# Side-chain changes in a minibinder against ribosomal RNA large subunit methyltransferase H

The target was ribosomal RNA large subunit methyltransferase H from Flexistipes.

Target sequence: MKIRVILVSKFRDKSYENIVNEYIKRISGFGEAELIELPDSKIGSLDNDGTMSERGVEKILKQTENHYLISLDLTGKHFSSENFASWFKERVELHRKLAFLIGPSGGLSKSLTEKSNELISLSKLTFAHKIAAVVLFEQIYRAICINTNHPYHK

Starting minibinder: GKEITEEDKDKILVMFGKMMLAMHKSDGGGDVSTFDEVLEFFAQLMKSPTKEEMAKVVEEFKANFLDKVLEKSPAAAEEIEAIFERLEALANS

Structure prediction before any mutation:
């Protein structure tokens, strides 16, 4: 399996990097995992409401090529850990390459949600994007442990 | 001091995951300043070379930031306190 997490943020921040790298390291025993940070300076400007410009959307979609696209959105499907593990296993088995998209603070543009294969939600609360990335990697590793009977979840 | 093992790092990651889920349950848990402080705390724990250094990081956060985190996450306060107790126990093992 190959897991790509795409994080759209205003600035690159190292405060969470050690934690994310530890999850990526543990996931690497089962497949590939990576974080791609697309700071505002690399994807073009955001619109006035903090949503992505058309140029930004195109740059993001380029990173999702040949991947099953799952975007984080407040309207998306919410899971228990067990349901997420079952859902994750099925998608990995069917598609092998998954891309998870975490948009800017203003949310995903309509064109990104429409081009996404699925929408999921980590919580009803709006997160800072760095926190959402860490939580997503934690949920993915927890799902892998559940699906392989590794002791992490217990 | 006793070195932090890979098994210790596993336990720290579990506690971080539990902390994130607990703060999710609280409507106030999405405050950026509180999350940034918690992220920095766990980043410092992961960098600690020894149990002694880890214990200093835990004590400093407890003294300076824990009350603020609990005030911002009132619905999850008991769970957050339990996570801190486990981190203290790990640092002193």
């Amino acid at each position: 399996m190959k897991i790509r997490v795409i994080l759209v943020s205003k600035f690159r921040d190292k405060s969470y990097e050690n934690i994310v790298n530890e999850y990526i390291k543990r996931i690497s025993g089962f497949g590939e995992a990576e974080l791609i940070e697309l700071p505002d300076s690399k994807i073009g400007s955001l619109d006035n409401d903090g949503t992505m410009s058309e140029r930004g959307v195109e740059k993001i979609l380029k990173q999702t090529e040949n991947h099953y696209l799952i975007s984080l959105d407040l309207t998306g499907k919410h899971f228990s850990s067990e349901n997420f593990a079952s859902w994750f296993k099925e998608r990995v088995e069917l598609h092998r390459k998954l891309a998870f998209l975490i948009g800017p603070s203003g949310g995903l543009s309509k064109s990104l949600t429409e081009k996404s294969n699925e929408l999921i939600s980590l919580s009803k609360l709006t997160f800072a994007h760095k926190i959402a990335a860490v939580v997503l990697f934690e949920q993915i590793y927890r799902a892998i442990c559940i699906n392989t009977n590794h002791p992490y979840h217990k | 001091g006793k070195e932090i093992t890979e098994e210790d790092k596993d336990k720290i990651l579990v506690m971080f995951g539990k902390m994130m889920l607990a703060m999710h349950k609280s409507d106030g848990g999405g405050d950026v300043s509180t999350f940034d402080e918690v992220l920095e705390f766990f980043a410092q724990l992961m960098k600690s070379p020894t149990k002694e250094e880890m214990a200093k990081v835990v004590e400093e956060f407890k003294a300076n930031f824990l009350d603020k985190v609990l005030e911002k996450s009132p619905a999850a306060a008991e769970e957050i306190e339990a996570i801190f107790e486990r981190l203290e126990a790990l640092a002193n093992s």

All structures and outcomes here were computed, and none was tested by experiment.

## Phe16Arg

Phe16Arg, in the binder's first helix, was predicted to be deleterious. Neither this mutant nor the starting design could be placed reliably on the target, so no contact explained the difference. The starting design remained the parent sequence, the best so far and the basis for the next mutant.

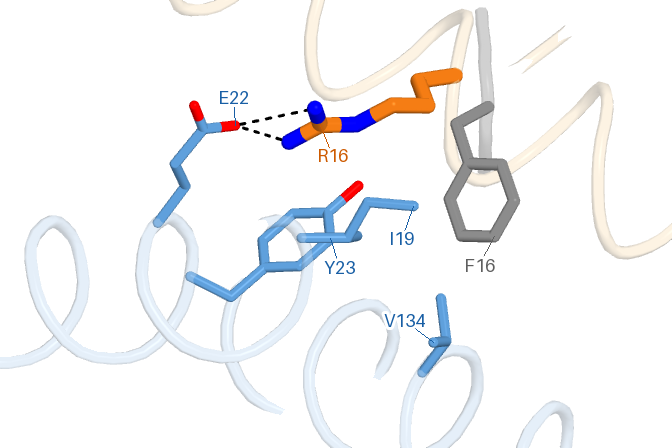
Phe16Arg with target Ile19, Glu22, Tyr23 and Val134, showing the old side chain in gray, the new one in orange and target residues in blue. Each close-up shows one of several predicted models, with close polar atoms joined by dashes; the text counts only contacts that most of the models share.

## Phe42Arg

The Phe42Arg mutant, altered in the second helix, underperformed in silico and was dropped. Its placement was also uncertain. A charge may have been poorly tolerated at this hydrophobic position, but there were no dependable contacts to confirm that.

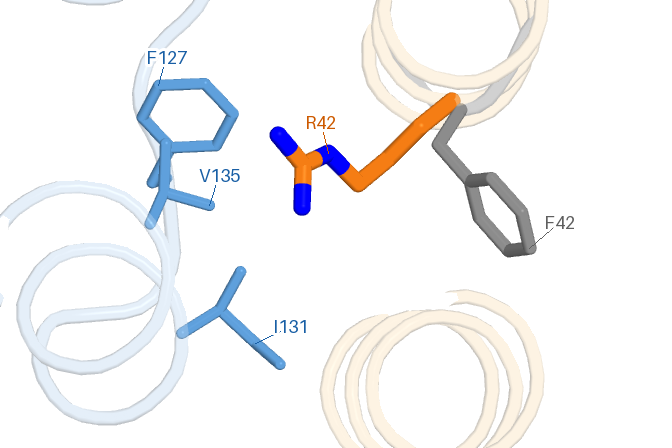
Phe42Arg with target Phe127, Ile131 and Val135, the old binder superimposed on the new pose.

## Leu21Tyr

Leu21Tyr, in the first helix, was expected to give a much stronger binder. The complex now had a well-defined arrangement, with the new tyrosine resting against target Arg142. An aromatic ring offers arginine a broad, polarizable face that leucine lacks, which may have helped settle the binder. This mutant became the parent sequence.

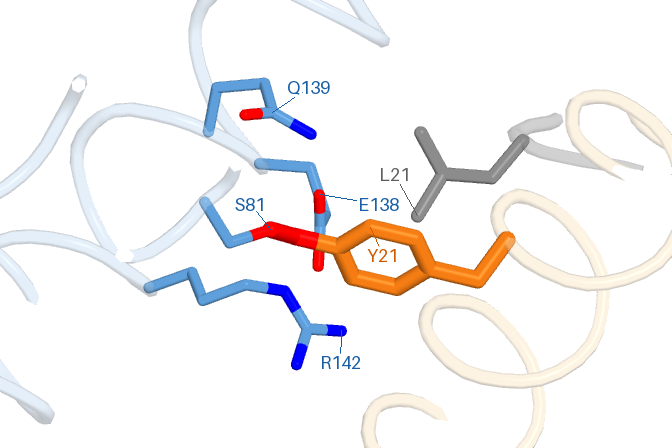
Leu21Tyr with target Ser81, Glu138, Gln139 and Arg142.

## Gly17Glu

Gly17Glu was predicted to be strongly deleterious and was rejected. The glycine, in the first helix, had grazed target Tyr23, Glu138, Arg142 and Tyr152, whereas the mutant had no reliable placement. Glutamate probably crowded this close approach and brought a negative charge toward Glu138.

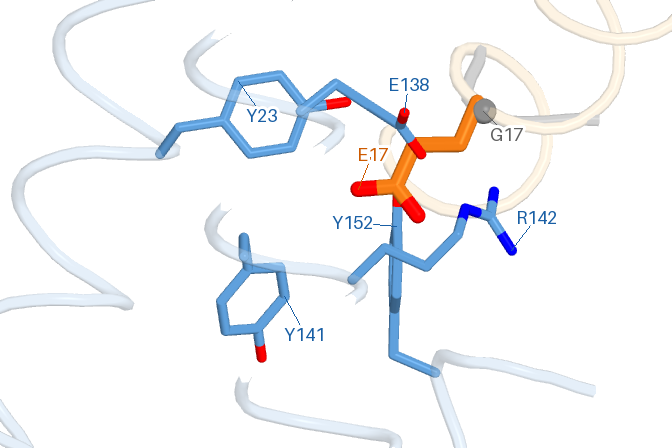
Gly17Glu superimposed on the earlier pose, with target Tyr23, Glu138, Tyr141, Arg142 and Tyr152.

## Glu6Arg

With Glu6Arg, the design underperformed the parent sequence in silico. Glu6, early in the first helix, had formed a salt bridge with target Lys25 despite lying near target Glu22. Arginine lost that bridge and sat near the similarly charged target Arg26. Elsewhere, binder Ala43 gained contact with target Ser15, while binder Lys47 left target Asn18. Glu6 was retained.

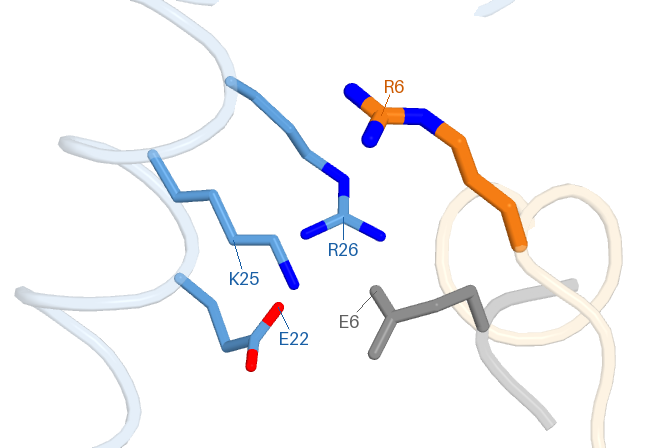
Glu6Arg with target Glu22, Lys25 and Arg26.

## Glu6Lys

Glu6Lys was expected to yield a weaker binder and was set aside. Lysine gave up the bridge to target Lys25 and found no lasting partner. Both charge reversals suggested that pairing with the target's basic residues mattered more here than relieving repulsion from its Glu22.

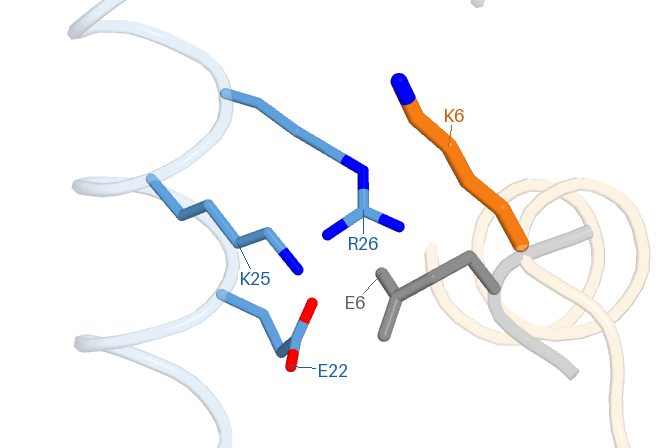
Glu6Lys with target Glu22, Lys25 and Arg26.

## Lys47Met

The Lys47Met mutant underperformed by a wide margin in silico, so Lys47 stayed. This second-helix lysine had lain against target Asn18, and with methionine the binder's position became uncertain. A polar tip may have suited that neighborhood better, although this contact hardly explained so large a loss.

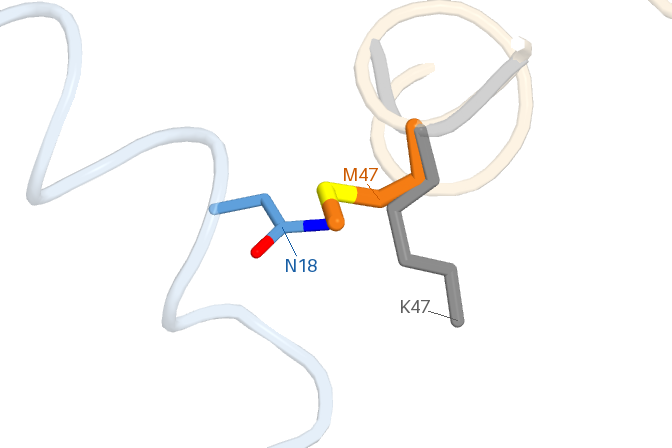
Lys47Met superimposed on the earlier pose, with target Asn18.

## His24Glu

His24Glu, in the first helix, was predicted to be beneficial and was carried forward. Histidine had leaned on Ser123 in a target loop, and glutamate reached both Ser123 and Leu125. Binder Phe16 also gained packing with target Glu138, Phe35 with target Leu125, and Asp36 gained a hydrogen bond to target Tyr16, although binder Leu13 lost touch with target Glu22. The glutamate formed no salt bridge, so the benefit may have come from better overall seating.

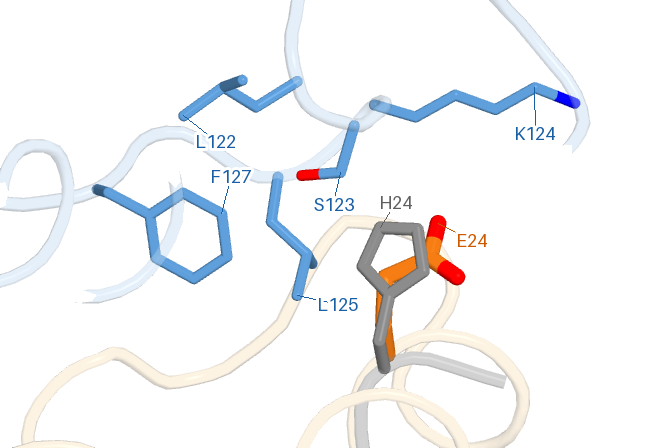
His24Glu with target Leu122, Ser123, Lys124, Leu125 and Phe127.

## Glu40Arg

Glu40Arg was predicted to be neutral and was not adopted. The second-helix glutamate had only brushed target Ser15 and Tyr16, and arginine made no persistent contact. This peripheral position seemed to tolerate either charge.

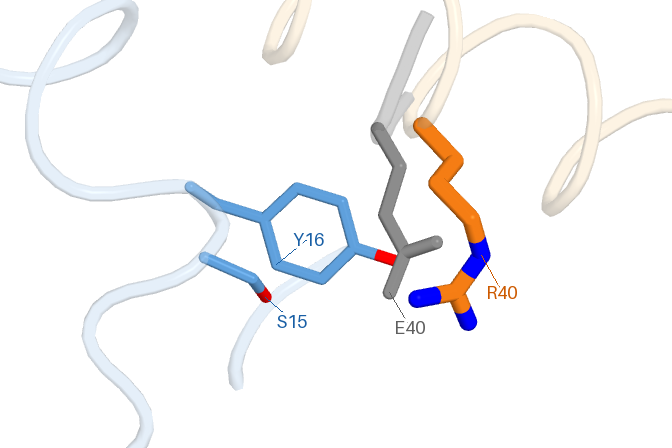
Glu40Arg with target Ser15 and Tyr16.

## Met46Leu

The Met46Leu mutant outperformed the parent sequence in silico and replaced it. Methionine, in the second helix, had packed against target Glu22. Leucine kept that contact and added target Ile19, while binder Leu13 returned to Glu22. The branched, less flexible side chain plausibly fitted the nonpolar surface of the target helix more snugly.

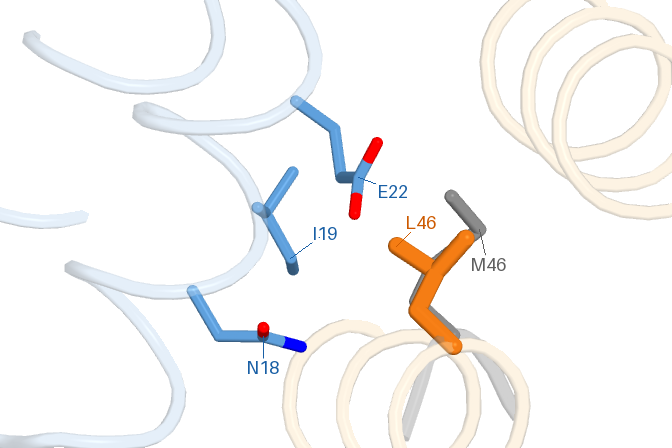
Met46Leu with target Asn18, Ile19 and Glu22.

## Glu24Ala

Glu24Ala was expected to make a far weaker binder and was discarded. Glutamate had rested on target Ser123, whereas alanine only skimmed target Leu125. Binder Phe16 lost its packing with target Glu138, as did Leu39 with target Ile131, and a new salt bridge from binder Asp36 to target Lys130 did not compensate. Position 24 apparently needed enough reach to brace the binder against the loop.

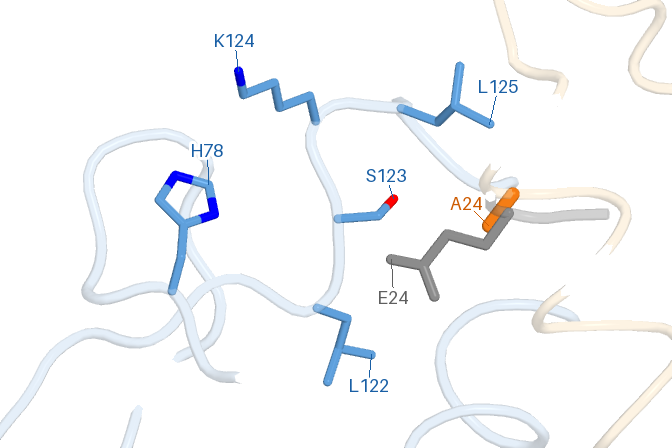
Glu24Ala with target His78, Leu122, Ser123, Lys124 and Leu125.

## Phe16Tyr

Phe16Tyr underperformed in silico, leaving the parent sequence unchanged. Phenylalanine had nestled against target Tyr23, Val134 and Glu138, and tyrosine kept Tyr23 and Val134 but lost Glu138. The loss came despite binder Asp36 forming a salt bridge with target Lys130 and binder Leu39 packing against that lysine. Together with Phe16Arg, this suggested a site that preferred a wholly nonpolar side chain.

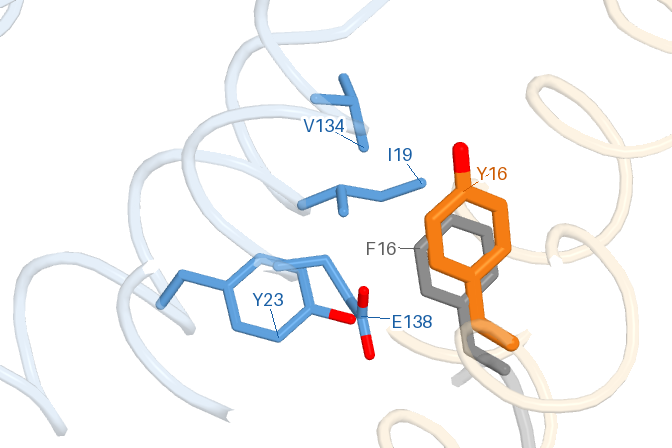
Phe16Tyr with target Ile19, Tyr23, Val134 and Glu138.

## Phe35Gln

The predicted effect of Phe35Gln was neutral, and Phe35 was kept. In the second helix, phenylalanine had covered target Leu125 and Phe127, while glutamine lay against Phe127 and Ile131. Although these partners were hydrophobic, an aromatic ring appeared dispensable, perhaps because glutamine's methylene groups supplied comparable packing.

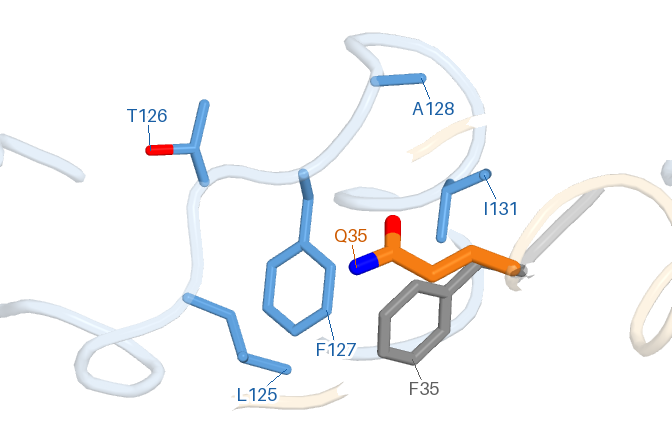
Phe35Gln with target Leu125, Thr126, Phe127, Ala128 and Ile131.

## Gly30Lys

Gly30Lys performed about as well as the parent sequence in silico and was not retained. The glycine, in a binder loop, had made only glancing contact with target Leu125. Lysine engaged nothing consistently and probably remained in solvent.

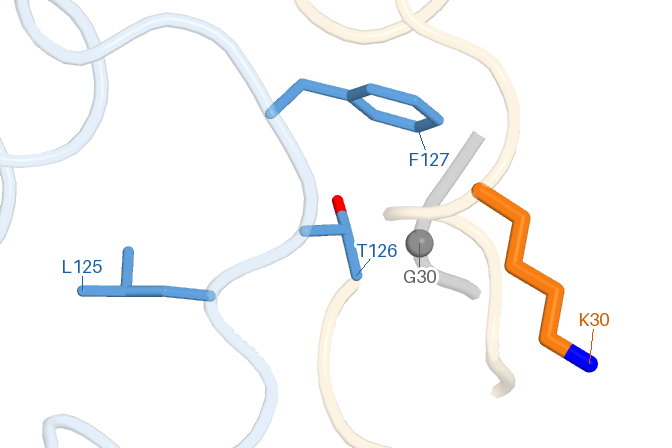
Gly30Lys with target Leu125, Thr126 and Phe127.

## Phe42Ile

Phe42Ile left predicted binding essentially unchanged and was not taken forward. Isoleucine packed against target Ile19, which phenylalanine had scarcely reached. Binder Asp36 gained a backbone hydrogen bond with target Tyr16, but binder Leu13 lost target Glu22, so gains and losses may have balanced. Unlike arginine earlier, this replacement kept the position hydrophobic.

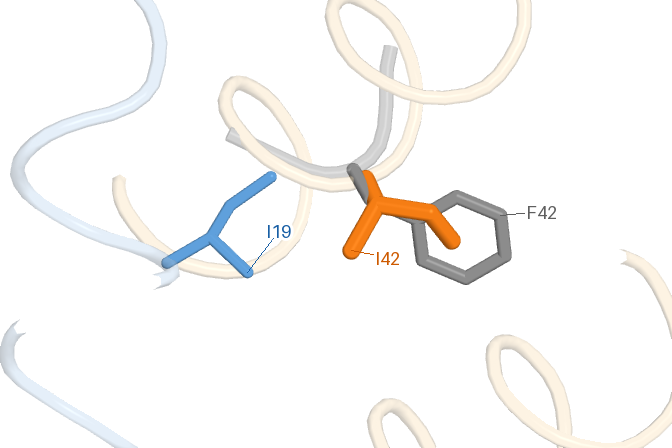
Phe42Ile with target Ile19.

## Ala43Ile

Ala43Ile was predicted to be neutral, so alanine remained. Both residues, in the second helix, packed against target Ser15 and Ile19 and made a backbone hydrogen bond with target Asn18. Isoleucine also reached target Tyr16, and binder Leu13 picked up Ile19. There was evidently room for more bulk, but the added contacts brought no clear advantage.

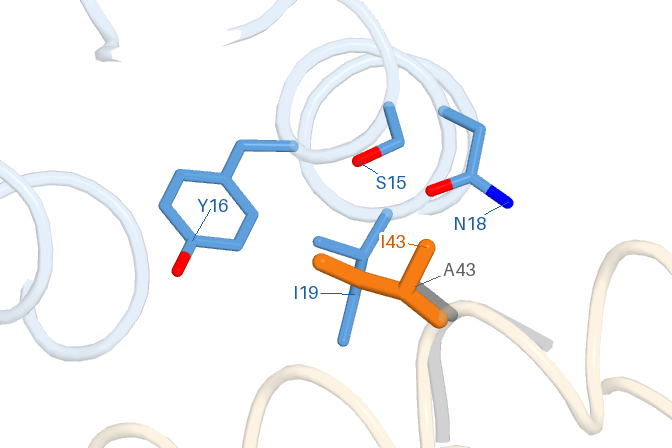
Ala43Ile with target Ser15, Tyr16, Asn18 and Ile19.

## Asp10Tyr

The Asp10Tyr mutant was expected to be a weaker binder and was rejected. The first-helix aspartate had formed a salt bridge with target Arg26. Tyrosine merely packed against that arginine, and binder Leu13 lost its own contact with it. Charge pairing seemed to serve this arginine better than an aromatic ring did.

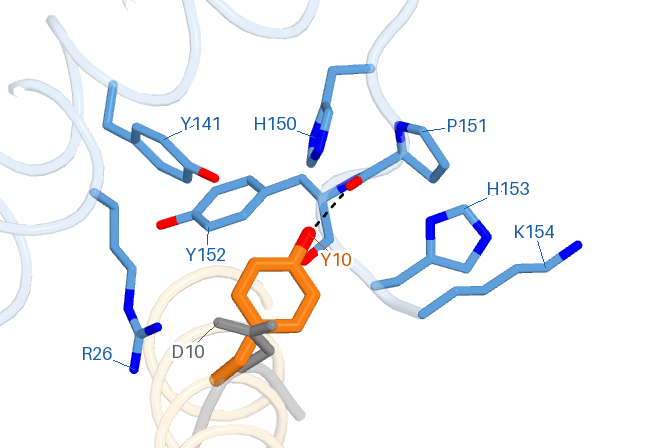
Asp10Tyr with target Arg26, Tyr141, His150, Pro151, Tyr152, His153 and Lys154.

## Leu21Tyr + His24Glu + Met46Leu

The best design combined Leu21Tyr + His24Glu + Met46Leu. It far outperformed the starting design in silico and had a confidently modelled interface.

Final sequence: GKEITEEDKDKILVMFGKMMYAMEKSDGGGDVSTFDEVLEFFAQLLKSPTKEEMAKVVEEFKANFLDKVLEKSPAAAEEIEAIFERLEALANS

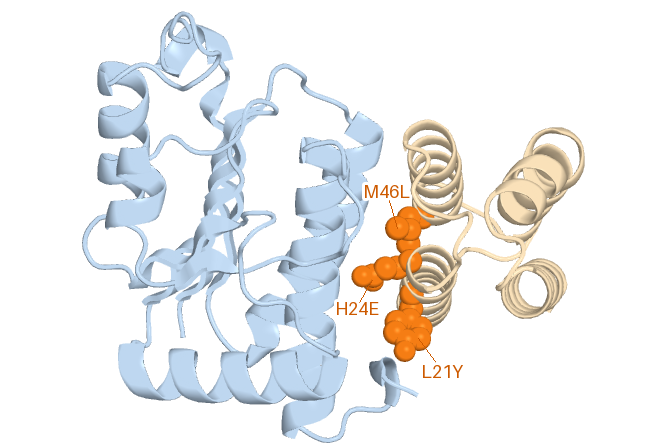
The final complex, with the target in pale blue, the binder in pale orange and side chains that differ from the start as orange spheres.

The predictions favored nonpolar packing against the target's helices. Binder Phe16 met Tyr23, Val134 and Glu138, while Leu46, preferred over methionine, met Ile19 and Glu22. Binder Leu13 lay along target Glu22, Tyr23 and Arg26, and Leu39 against target Ile131. Gly17 hydrogen-bonded through its backbone to target Arg142 and probably needed to stay small. Tyrosine at binder position 21 gave the largest predicted gain, although its packing against Arg142 did not persist in the final model.

Around this core, the predictions favored acidic binder residues at positions 6 and 10, facing target Lys25 and Arg26, and the final model also paired binder Lys9 with target Glu22. Glutamate was preferred at binder position 24, beside target Ser123, and lysine at 47, beside target Asn18. Positions 30, 35, 40 and 43 tolerated the replacements tried, and 42 accepted another hydrophobic residue.

On these predictions, the changes to avoid were removing the negative charge at binder position 6 or 10, adding polarity at 16, placing glutamate at 17, shortening 24 to alanine, and introducing arginine at 42 or methionine at 47.